# Fitting a nanobody to an HPr family protein

How does a binder grip a surface where oily side chains lie beside charged ones? Covering a leucine releases ordered water, but covering a charge is costly unless a partner replaces the water it loses. That is the problem at this largely helical site on an HPr family phosphocarrier protein from Desulfosarcina. All the structures and outcomes here are computed, and none has been measured.

Target sequence: MSTRTITLQIVNALGLHARPAAQLAQLAGRAKGGVWIARGAEKINAGSLLDILTLGCMQGETITLSADDTADLDILEQMAGLVRSGFGEP

Starting nanobody: QVQLQESGGGLVQPGGSLRLSCAASGSVSSIYATGWYRQVPGKERELVATIFDDDFTVFADSARGRFTISRGNAKNTVYLQMNNLKPEDTAVYYCWSLLRSNLRKVTWGQGTQVTVSS

Predicted starting complex, target first:
């Protein structure tokens, strides 16, 4: 089955720092299967706060969100919404 | 580089308390985050608590309400206060830290055993 992916640009000034990373990890932790964040060739488990932090994504960088299980597409869309909104940050 | 030394583990009865310490040495001014993982044999490791350089904290659901994480006055030591301990909290607890100078590399401590035995 085709994997759903969503490609987004980081828009908030501080990028995937502490609070954004925690928000993403919390959402992804509710997933039934694997949910992933990729930047370039680097792909990590989005349920891992530590892995998100080690990506070091900054404003302007492009990430790709993906889910292995179609049951998790709603979670994927919620994560995309956070990224598009800049996590409520300037 | 940074080195981490854990202490404070031990044997405790259910309902008891322990305070774990994570002492950092070396280039400590670049520490961005410090936290605790725990490893239960036969299970996946669990990220228990994290404290960031601005004192923002994050907890696993299993720790929320029972554990607190704090930084000492000198800011080179991070404490995990564990209250109302349960047999399920039995694990090796590993301190870890991330440096702003190299976010791609996690520094790990050697681990400290916590045993909660009825």
């Amino acid at each position: 089955m085709s994997t759903r992916t969503i490609t987004l640009q980081i828009v908030n000034a501080l990028g995937l720092h502490a609070r954004p990373a925690a928000q993403l990890a919390q959402l992804a932790g509710r997933a039934k299967g694997g949910v992933w964040i990729a930047r370039g060739a680097e792909k990590i488990n989005a349920g891992s706060l530590l892995d998100i932090l080690t990506l070091g994504c900054m404003q302007g960088e492009t990430i790709t969100l993906s889910a292995d299980d179609t049951a998790d597409l709603d979670i994927l869309e919620q994560m995309a919404g956070l990224v598009r909104s800049g996590f409520g940050e300037p | 580089q940074v080195q981490l030394q854990e202490s404070g583990g031990g044997l405790v009865q259910p309902g008891g308390s322990l305070r774990l310490s994570c002492a950092a040495s070396g280039s400590v001014s670049s520490i961005y985050a410090t936290g605790w993982y725990r490893q239960v044999p036969g299970k996946e490791r669990e990220l228990v608590a994290t404290i960031f350089d601005d004192d923002f904290t994050v907890f696993a659901d299993s720790a929320r309400g029972r554990f607190t994480i704090s930084r000492g006055n000198a800011k080179n030591t991070v404490y995990l206060q564990m209250n109302n301990l349960k047999p399920e909290d039995t694990a090796v607890y590993y301190c870890w830290s991330l440096l702003r100078s190299n976010l791609r590399k996690v520094t790990w401590g050697q681990g400290t055993q916590v045993t909660v035995s009825s």

Residues are numbered sequentially along each chain, without an antibody numbering scheme. Each mutant is made from and compared with the parent, the best design so far.

## 1. Valine in place of Trp96

The binder's Trp96, in the CDR3 loop, rests against target Leu50. What happens when its large double ring gives way to a small valine?

Result: Predicted affinity rises, and this mutant becomes the parent. Val96 only grazes target Leu50. Binder Asp61 gains a salt bridge with target Arg30, while binder Tyr32 loses a hydrogen bond to the target backbone and binder Leu98 loses some packing. Removing bulk may let the surfaces settle together differently.

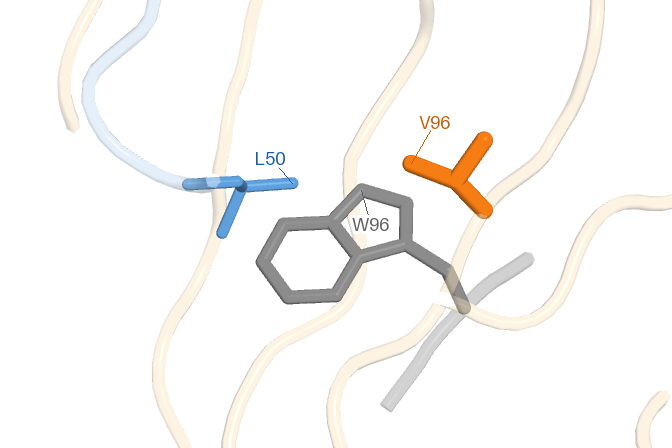
Valine in place of Trp96 near target Leu50, with the old side chain gray, the new one orange and the target blue. Throughout, dashed lines are the polar contacts of just the one model drawn; the text goes by what most predictions agree on, which may be fewer bonds.

## 2. Methionine in place of Val106

In CDR3, the binder's Val106 just brushes target Leu50 and Thr54. How does a longer, unbranched methionine fare?

Result: The mutant scores above the parent and takes its place. Met106 packs against both residues, probably because its flexible chain spans a gap that valine leaves open. Binder Tyr37 also gains a hydrogen bond to target Asp51, and binder Thr50 meets target Leu50, though binder Phe56 slips off target Ala18.

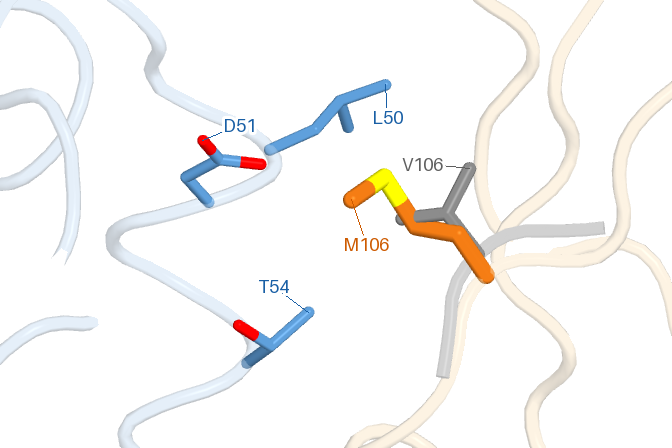
Methionine in place of Val106, with target Leu50, Asp51 and Thr54.

## 3. Tryptophan in place of Phe56

The binder's Phe56, in CDR2, lies against Arg19 and Ala22 on a target helix. What does a broader aromatic side chain do here?

Result: Tryptophan is predicted to strengthen binding and is carried forward. It keeps both contacts and adds target Ala18. Alanines leave a helix surface fairly flat, which likely suits the wider ring.

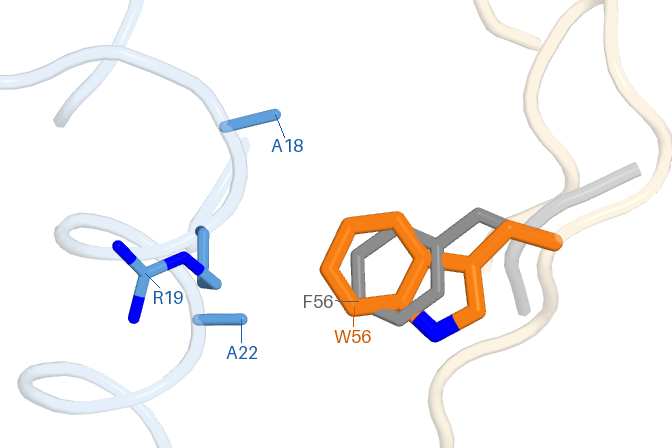
Tryptophan in place of Phe56, with target Ala18, Arg19 and Ala22.

## 4. Serine in place of Met106

In the current parent, binder Met106 leans on target Asp51 and Thr54. Both are polar, so how does a small polar serine compare?

Result: Predicted affinity falls, and methionine stays. Serine makes no lasting contact with the target, so it seems too short to put its hydroxyl to use.

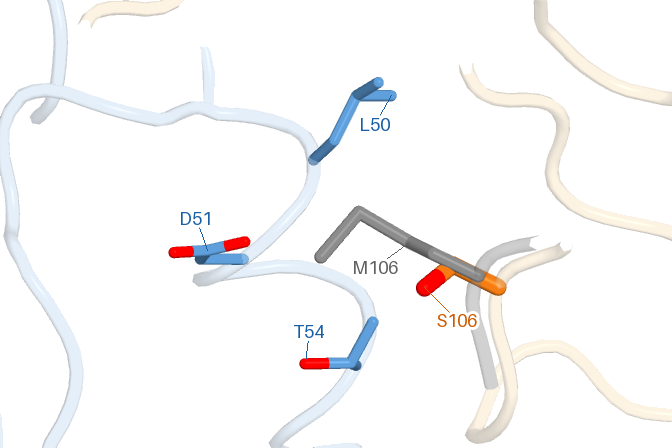
Serine in place of Met106, with target Leu50, Asp51 and Thr54.

## 5. Histidine in place of Phe52

The binder's Phe52, in CDR2, sits among target Ala18, Leu49 and Leu53. Histidine is also a flat ring; what follows from the exchange?

Result: The mutant scores far below the parent and is set aside. It cannot be placed on the target with confidence, so its contacts are unknown. A smaller, polar ring is plausibly a poor match for three hydrocarbon side chains.

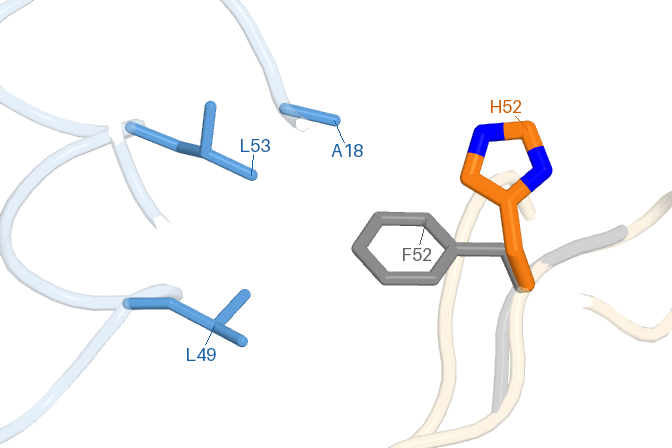
Histidine in place of Phe52, laid onto the parent's pose, with target Ala18, Leu49 and Leu53.

## 6. Valine in place of Met106

Binder Met106 contacts target Asp51 and Thr54. What happens if the original valine returns, now that the binder carries Trp56?

Result: Predicted affinity falls steeply, and the parent stands. No reliable binding arrangement emerges. Lost reach may contribute, but the contacts do not explain why valine, present in earlier parents, now costs more than serine.

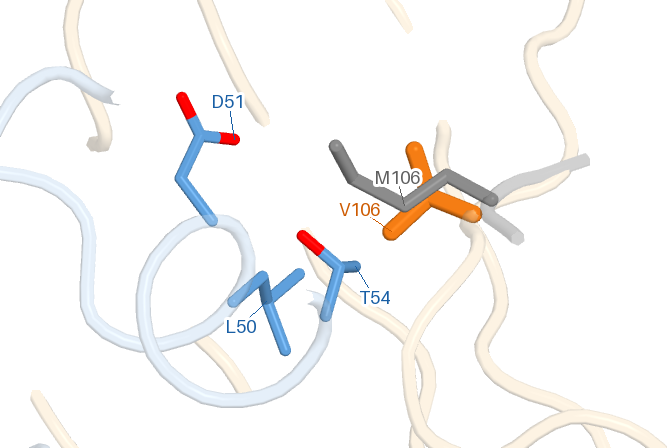
Valine in place of Met106, laid onto the parent's pose, with target Leu50, Asp51 and Thr54.

## 7. Aspartate in place of Thr50

The binder's Thr50, in CDR2, touches target Leu49 and Leu50. What is the effect of aspartate, similar in size but negatively charged?

Result: The replacement is predicted to weaken binding greatly and is dropped. The modelled complex is too uncertain to read. Pressing a carboxylate against two leucines would strip away its water without supplying a partner, a likely source of the loss.

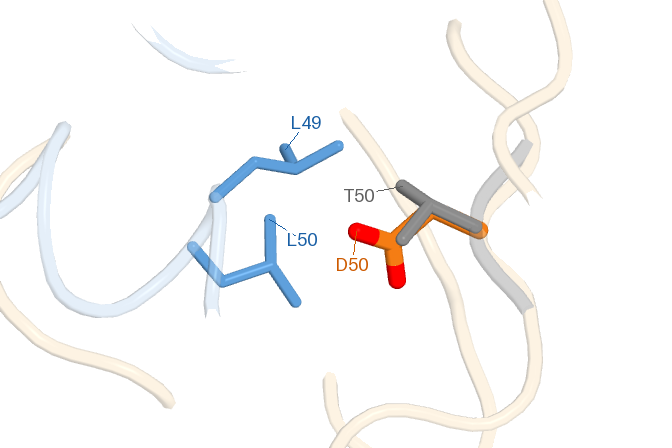
Aspartate in place of Thr50, laid onto the parent's pose, with target Leu49 and Leu50.

## 8. Phenylalanine in place of Arg104

The binder's Arg104, in CDR3, forms a salt bridge with target Glu42, hydrogen-bonds to the backbone of target Thr54 and lies against target Leu55. It also sits near a like charge, target Arg39. How does an uncharged ring shift this balance?

Result: The mutant scores below the parent, so arginine remains. Phenylalanine packs against target Leu55 and Gly56 but makes neither polar bond. Those bonds apparently outweigh the new packing and any relief from repulsion.

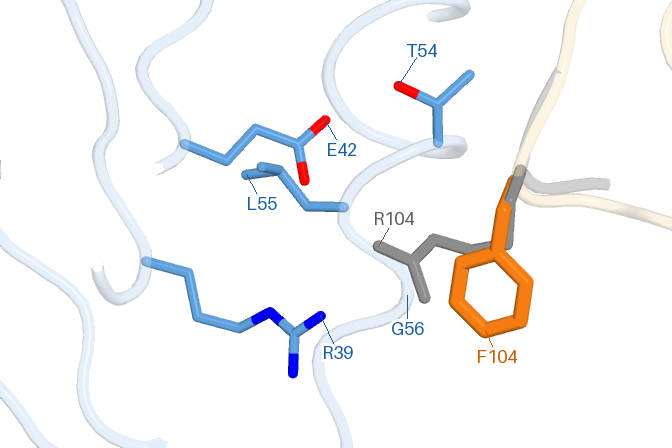
Phenylalanine in place of Arg104, with target Arg39, Glu42, Thr54, Leu55 and Gly56.

## 9. Glutamate in place of Ala33

In CDR1, the binder's Ala33 makes only glancing contact with target Leu50. What comes of extending it into a glutamate?

Result: Predicted affinity falls sharply, and alanine is kept. The mutant finds no convincing position on the target. Added bulk, a charge near leucine, or both could be responsible; this one replacement cannot separate them.

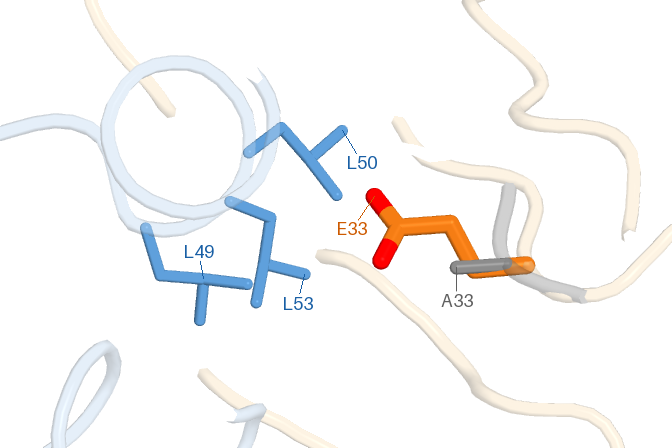
Glutamate in place of Ala33, laid onto the parent's pose, with target Leu49, Leu50 and Leu53.

## 10. Glutamine in place of Leu103

The binder's Leu103, in CDR3, skims target Leu53 and Thr54. What does a polar amide do in its place?

Result: The mutant scores about level with the parent, which is retained. Glutamine skims the same two residues, suggesting that little is buried here. Binder Thr50 loses its contact with target Leu49 at no evident cost.

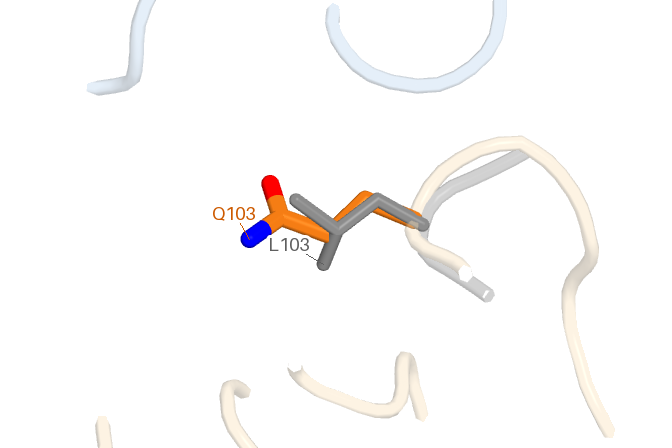
Glutamine in place of Leu103, with no target residue close enough to draw.

## 11. Glutamine in place of Arg104

Binder Arg104 bonds to target Glu42 and Thr54 and touches target Leu55. How does glutamine, a hydrogen-bond donor without a charge, compare?

Result: Glutamine is predicted to weaken binding and is not adopted. It rests against target Thr54, without the salt bridge or backbone hydrogen bond. Arginine's length and charge probably both matter.

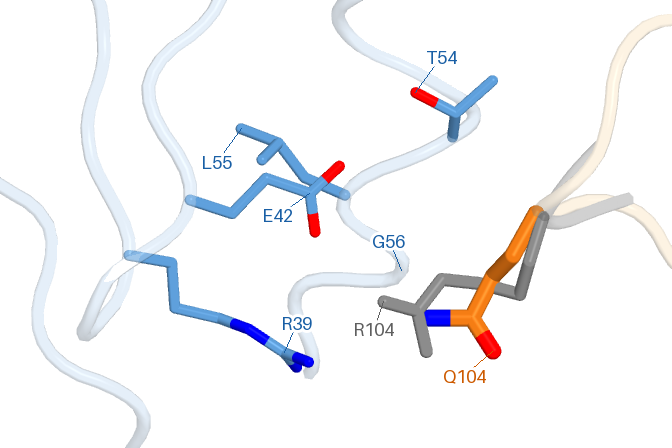
Glutamine in place of Arg104, with target Arg39, Glu42, Thr54, Leu55 and Gly56.

## 12. Isoleucine in place of Leu103

Binder Leu103 lightly touches target Leu53 and Thr54. What if it stays oily but branches closer to the backbone?

Result: Predicted affinity is essentially unchanged, and leucine stays. Isoleucine makes the same faint contacts, so the target seems indifferent to this change of shape.

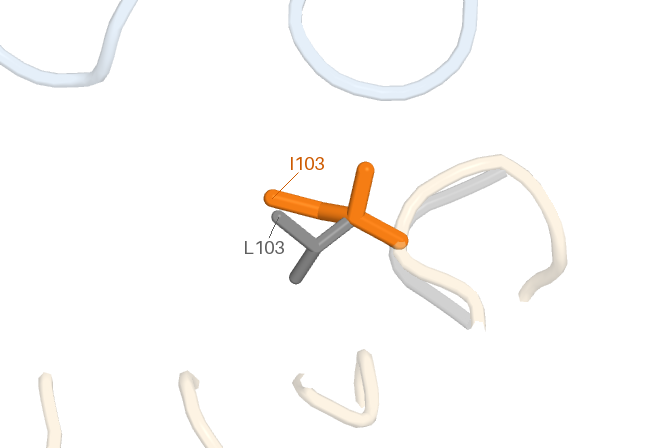
Isoleucine in place of Leu103, with no target residue close enough to draw.

## 13. Serine in place of Phe52

The ring of binder Phe52 covers target Ala18, Leu49 and Leu53. What happens when it is trimmed to serine?

Result: This mutant scores far below the parent and is discarded. Serine scarcely reaches target Ala18 and Leu49. Binder Tyr37 loses its bond to target Asp51, and binder Leu47 parts from target Leu49 and Leu50. New contacts, including binder Tyr32 against target Leu53, evidently cannot make up for the missing ring.

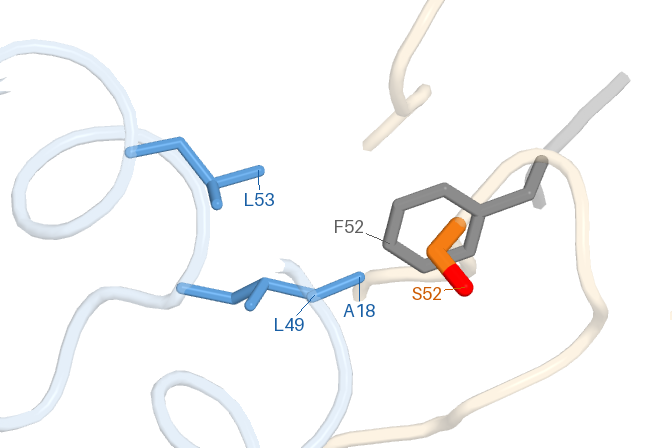
Serine in place of Phe52, with target Ala18, Leu49 and Leu53.

## 14. Phenylalanine in place of Leu98

In CDR3, the binder's Leu98 nestles against target Leu50 and Leu53. How does a larger hydrophobic side chain fare among these leucines?

Result: Predicted affinity falls a long way, leaving the parent in place. The prediction gives no trustworthy complex. A rigid ring may simply not fit the space that leucine fills.

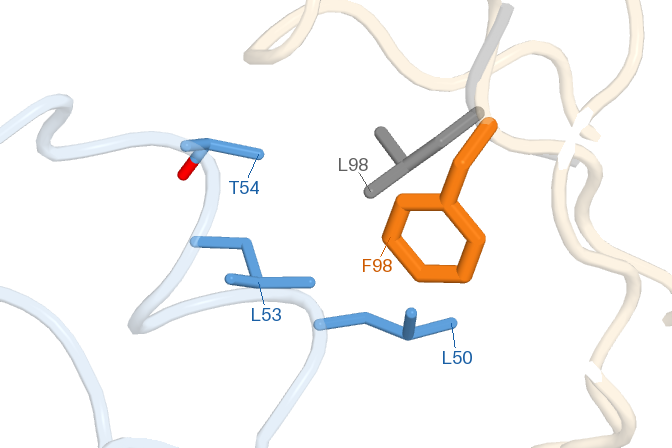
Phenylalanine in place of Leu98, laid onto the parent's pose, with target Leu50, Leu53 and Thr54.

## 15. Serine in place of Leu103

Binder Leu103 lies just within reach of target Leu53 and Thr54. What follows from making it both small and polar?

Result: The mutant scores about the same as the parent and is not carried forward. Serine keeps the marginal contacts, while binder Leu98 loses its packing against target Leu50. Three different replacements with little effect suggest that this side chain mostly faces solvent.

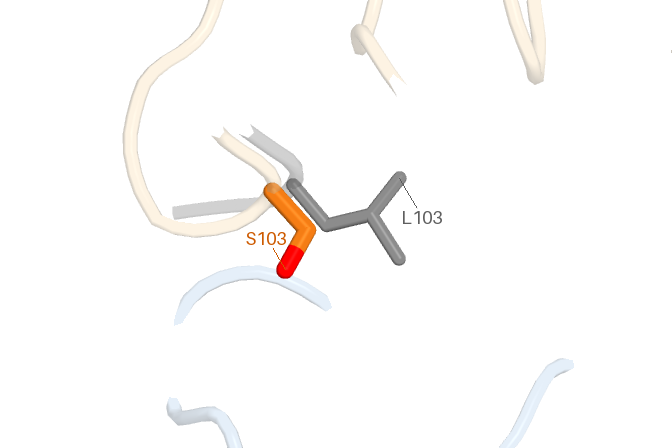
Serine in place of Leu103, with no target residue close enough to draw.

## 16. Phenylalanine in place of Thr50

Binder Thr50 is a partly polar residue lying against target Leu49 and Leu50. What does a large nonpolar ring do there?

Result: The replacement is predicted to weaken binding severely, so threonine remains. The binder shifts on the target, and the ring packs only against target Leu49. Binder Tyr37 trades its hydrogen bonds with target Ser48 and Asp51 for one to the backbone of target Leu50, and binder Tyr32 meets target Ala18 and Arg19. The extra bulk likely pushes the surfaces out of register.

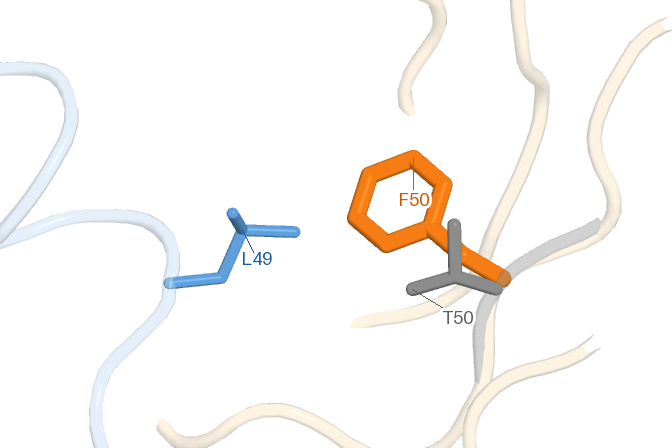
Phenylalanine in place of Thr50, with the parent laid onto the new pose and target Leu49 drawn.

## 17. Isoleucine in place of Phe52

The target neighbours of binder Phe52 are Ala18, Leu49 and Leu53, all aliphatic. How does an aliphatic partner compare with the ring?

Result: Isoleucine scores far below the parent, and phenylalanine is kept. The new side chain only brushes target Ala18 and Leu49, although binder Val96 gains packing against target Leu50. Oiliness alone appears insufficient without the ring's reach and shape.

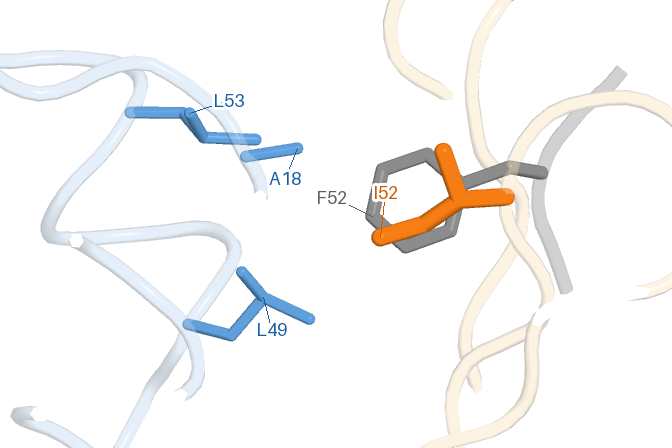
Isoleucine in place of Phe52, with target Ala18, Leu49 and Leu53.

## 18. Glutamate in place of Leu98

Binder Leu98 meets target Leu50 and Leu53. What is the effect of a flexible side chain ending in a negative charge?

Result: Predicted affinity falls heavily, and the replacement is rejected. No dependable placement is found. Burying a charge against leucines is a likely cause, and with phenylalanine also disfavored, this position seems sensitive to both shape and polarity.

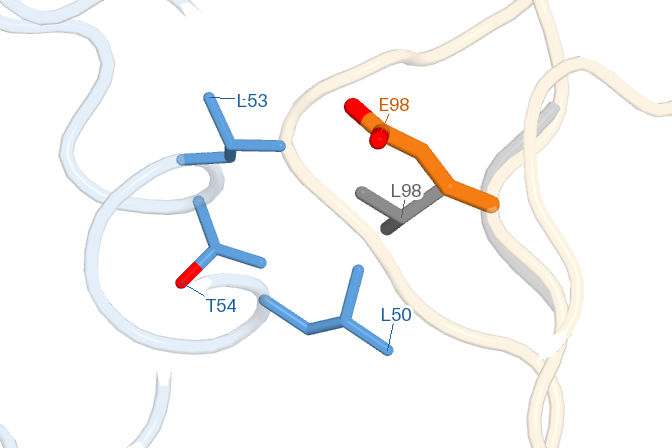
Glutamate in place of Leu98, laid onto the parent's pose, with target Leu50, Leu53 and Thr54.

## 19. Valine in place of Arg104

Binder Arg104 reaches target Glu42, Thr54 and Leu55, close to target Arg39. What happens with a compact, neutral valine?

Result: The mutant scores far below the parent, which keeps its arginine. Only a slight touch on target Thr54 remains. Phenylalanine and glutamine retain some packing, which may explain why they cost less.

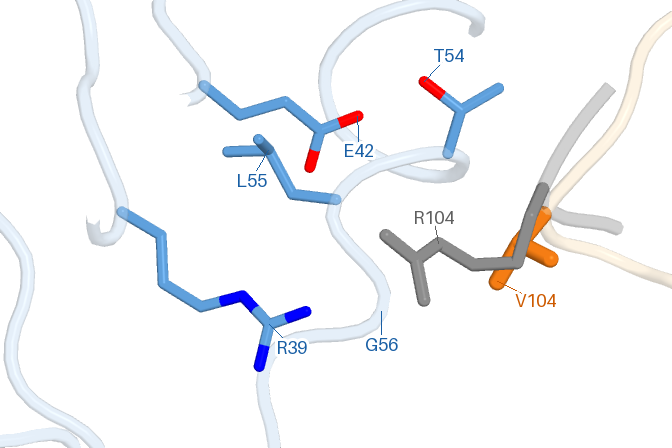
Valine in place of Arg104, with target Arg39, Glu42, Thr54, Leu55 and Gly56.

## What this target wants from a binder

The best design is mutant 3, which carries valine in place of Trp96, methionine in place of Val106 and tryptophan in place of Phe56. It scores far above the starting nanobody, and its interface is predicted with confidence.

Final sequence: QVQLQESGGGLVQPGGSLRLSCAASGSVSSIYATGWYRQVPGKERELVATIFDDDWTVFADSARGRFTISRGNAKNTVYLQMNNLKPEDTAVYYCVSLLRSNLRKMTWGQGTQVTVSS

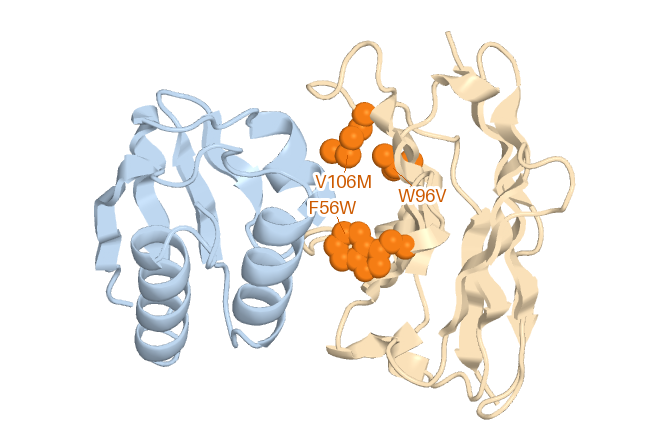
The final complex, with the target pale blue, the binder pale orange and the changed side chains Trp56, Val96 and Met106 as orange spheres.

The predictions favor a closely fitted, mostly nonpolar cover for target Leu49, Leu50 and Leu53. On the binder, that means a phenyl ring at 52, a small uncharged threonine at 50 and leucine at 98. Size is best judged position by position: the binder does better with a broad tryptophan at 56 and a long methionine at 106, but with a small valine at 96.

Around that patch, the predictions favor polar partners. Binder Arg104, reaching target Glu42 and the backbone of target Thr54, scores above every replacement tried. In the modelled framework, binder Tyr37 bonds to target Ser48 and Asp51, binder Arg45 pairs with target Asp51, and binder Asp61 pairs with target Arg30. Binder Leu47 and Val58 add packing, though none of these five positions is tested by replacement.

The predictions disfavor acidic side chains at binder positions 33, 50 and 98, phenyl rings at 50 and 98, and smaller side chains at 52, 104 and 106. Binder position 103, at the fringe of the site, accepts varied chemistry with little change in predicted affinity.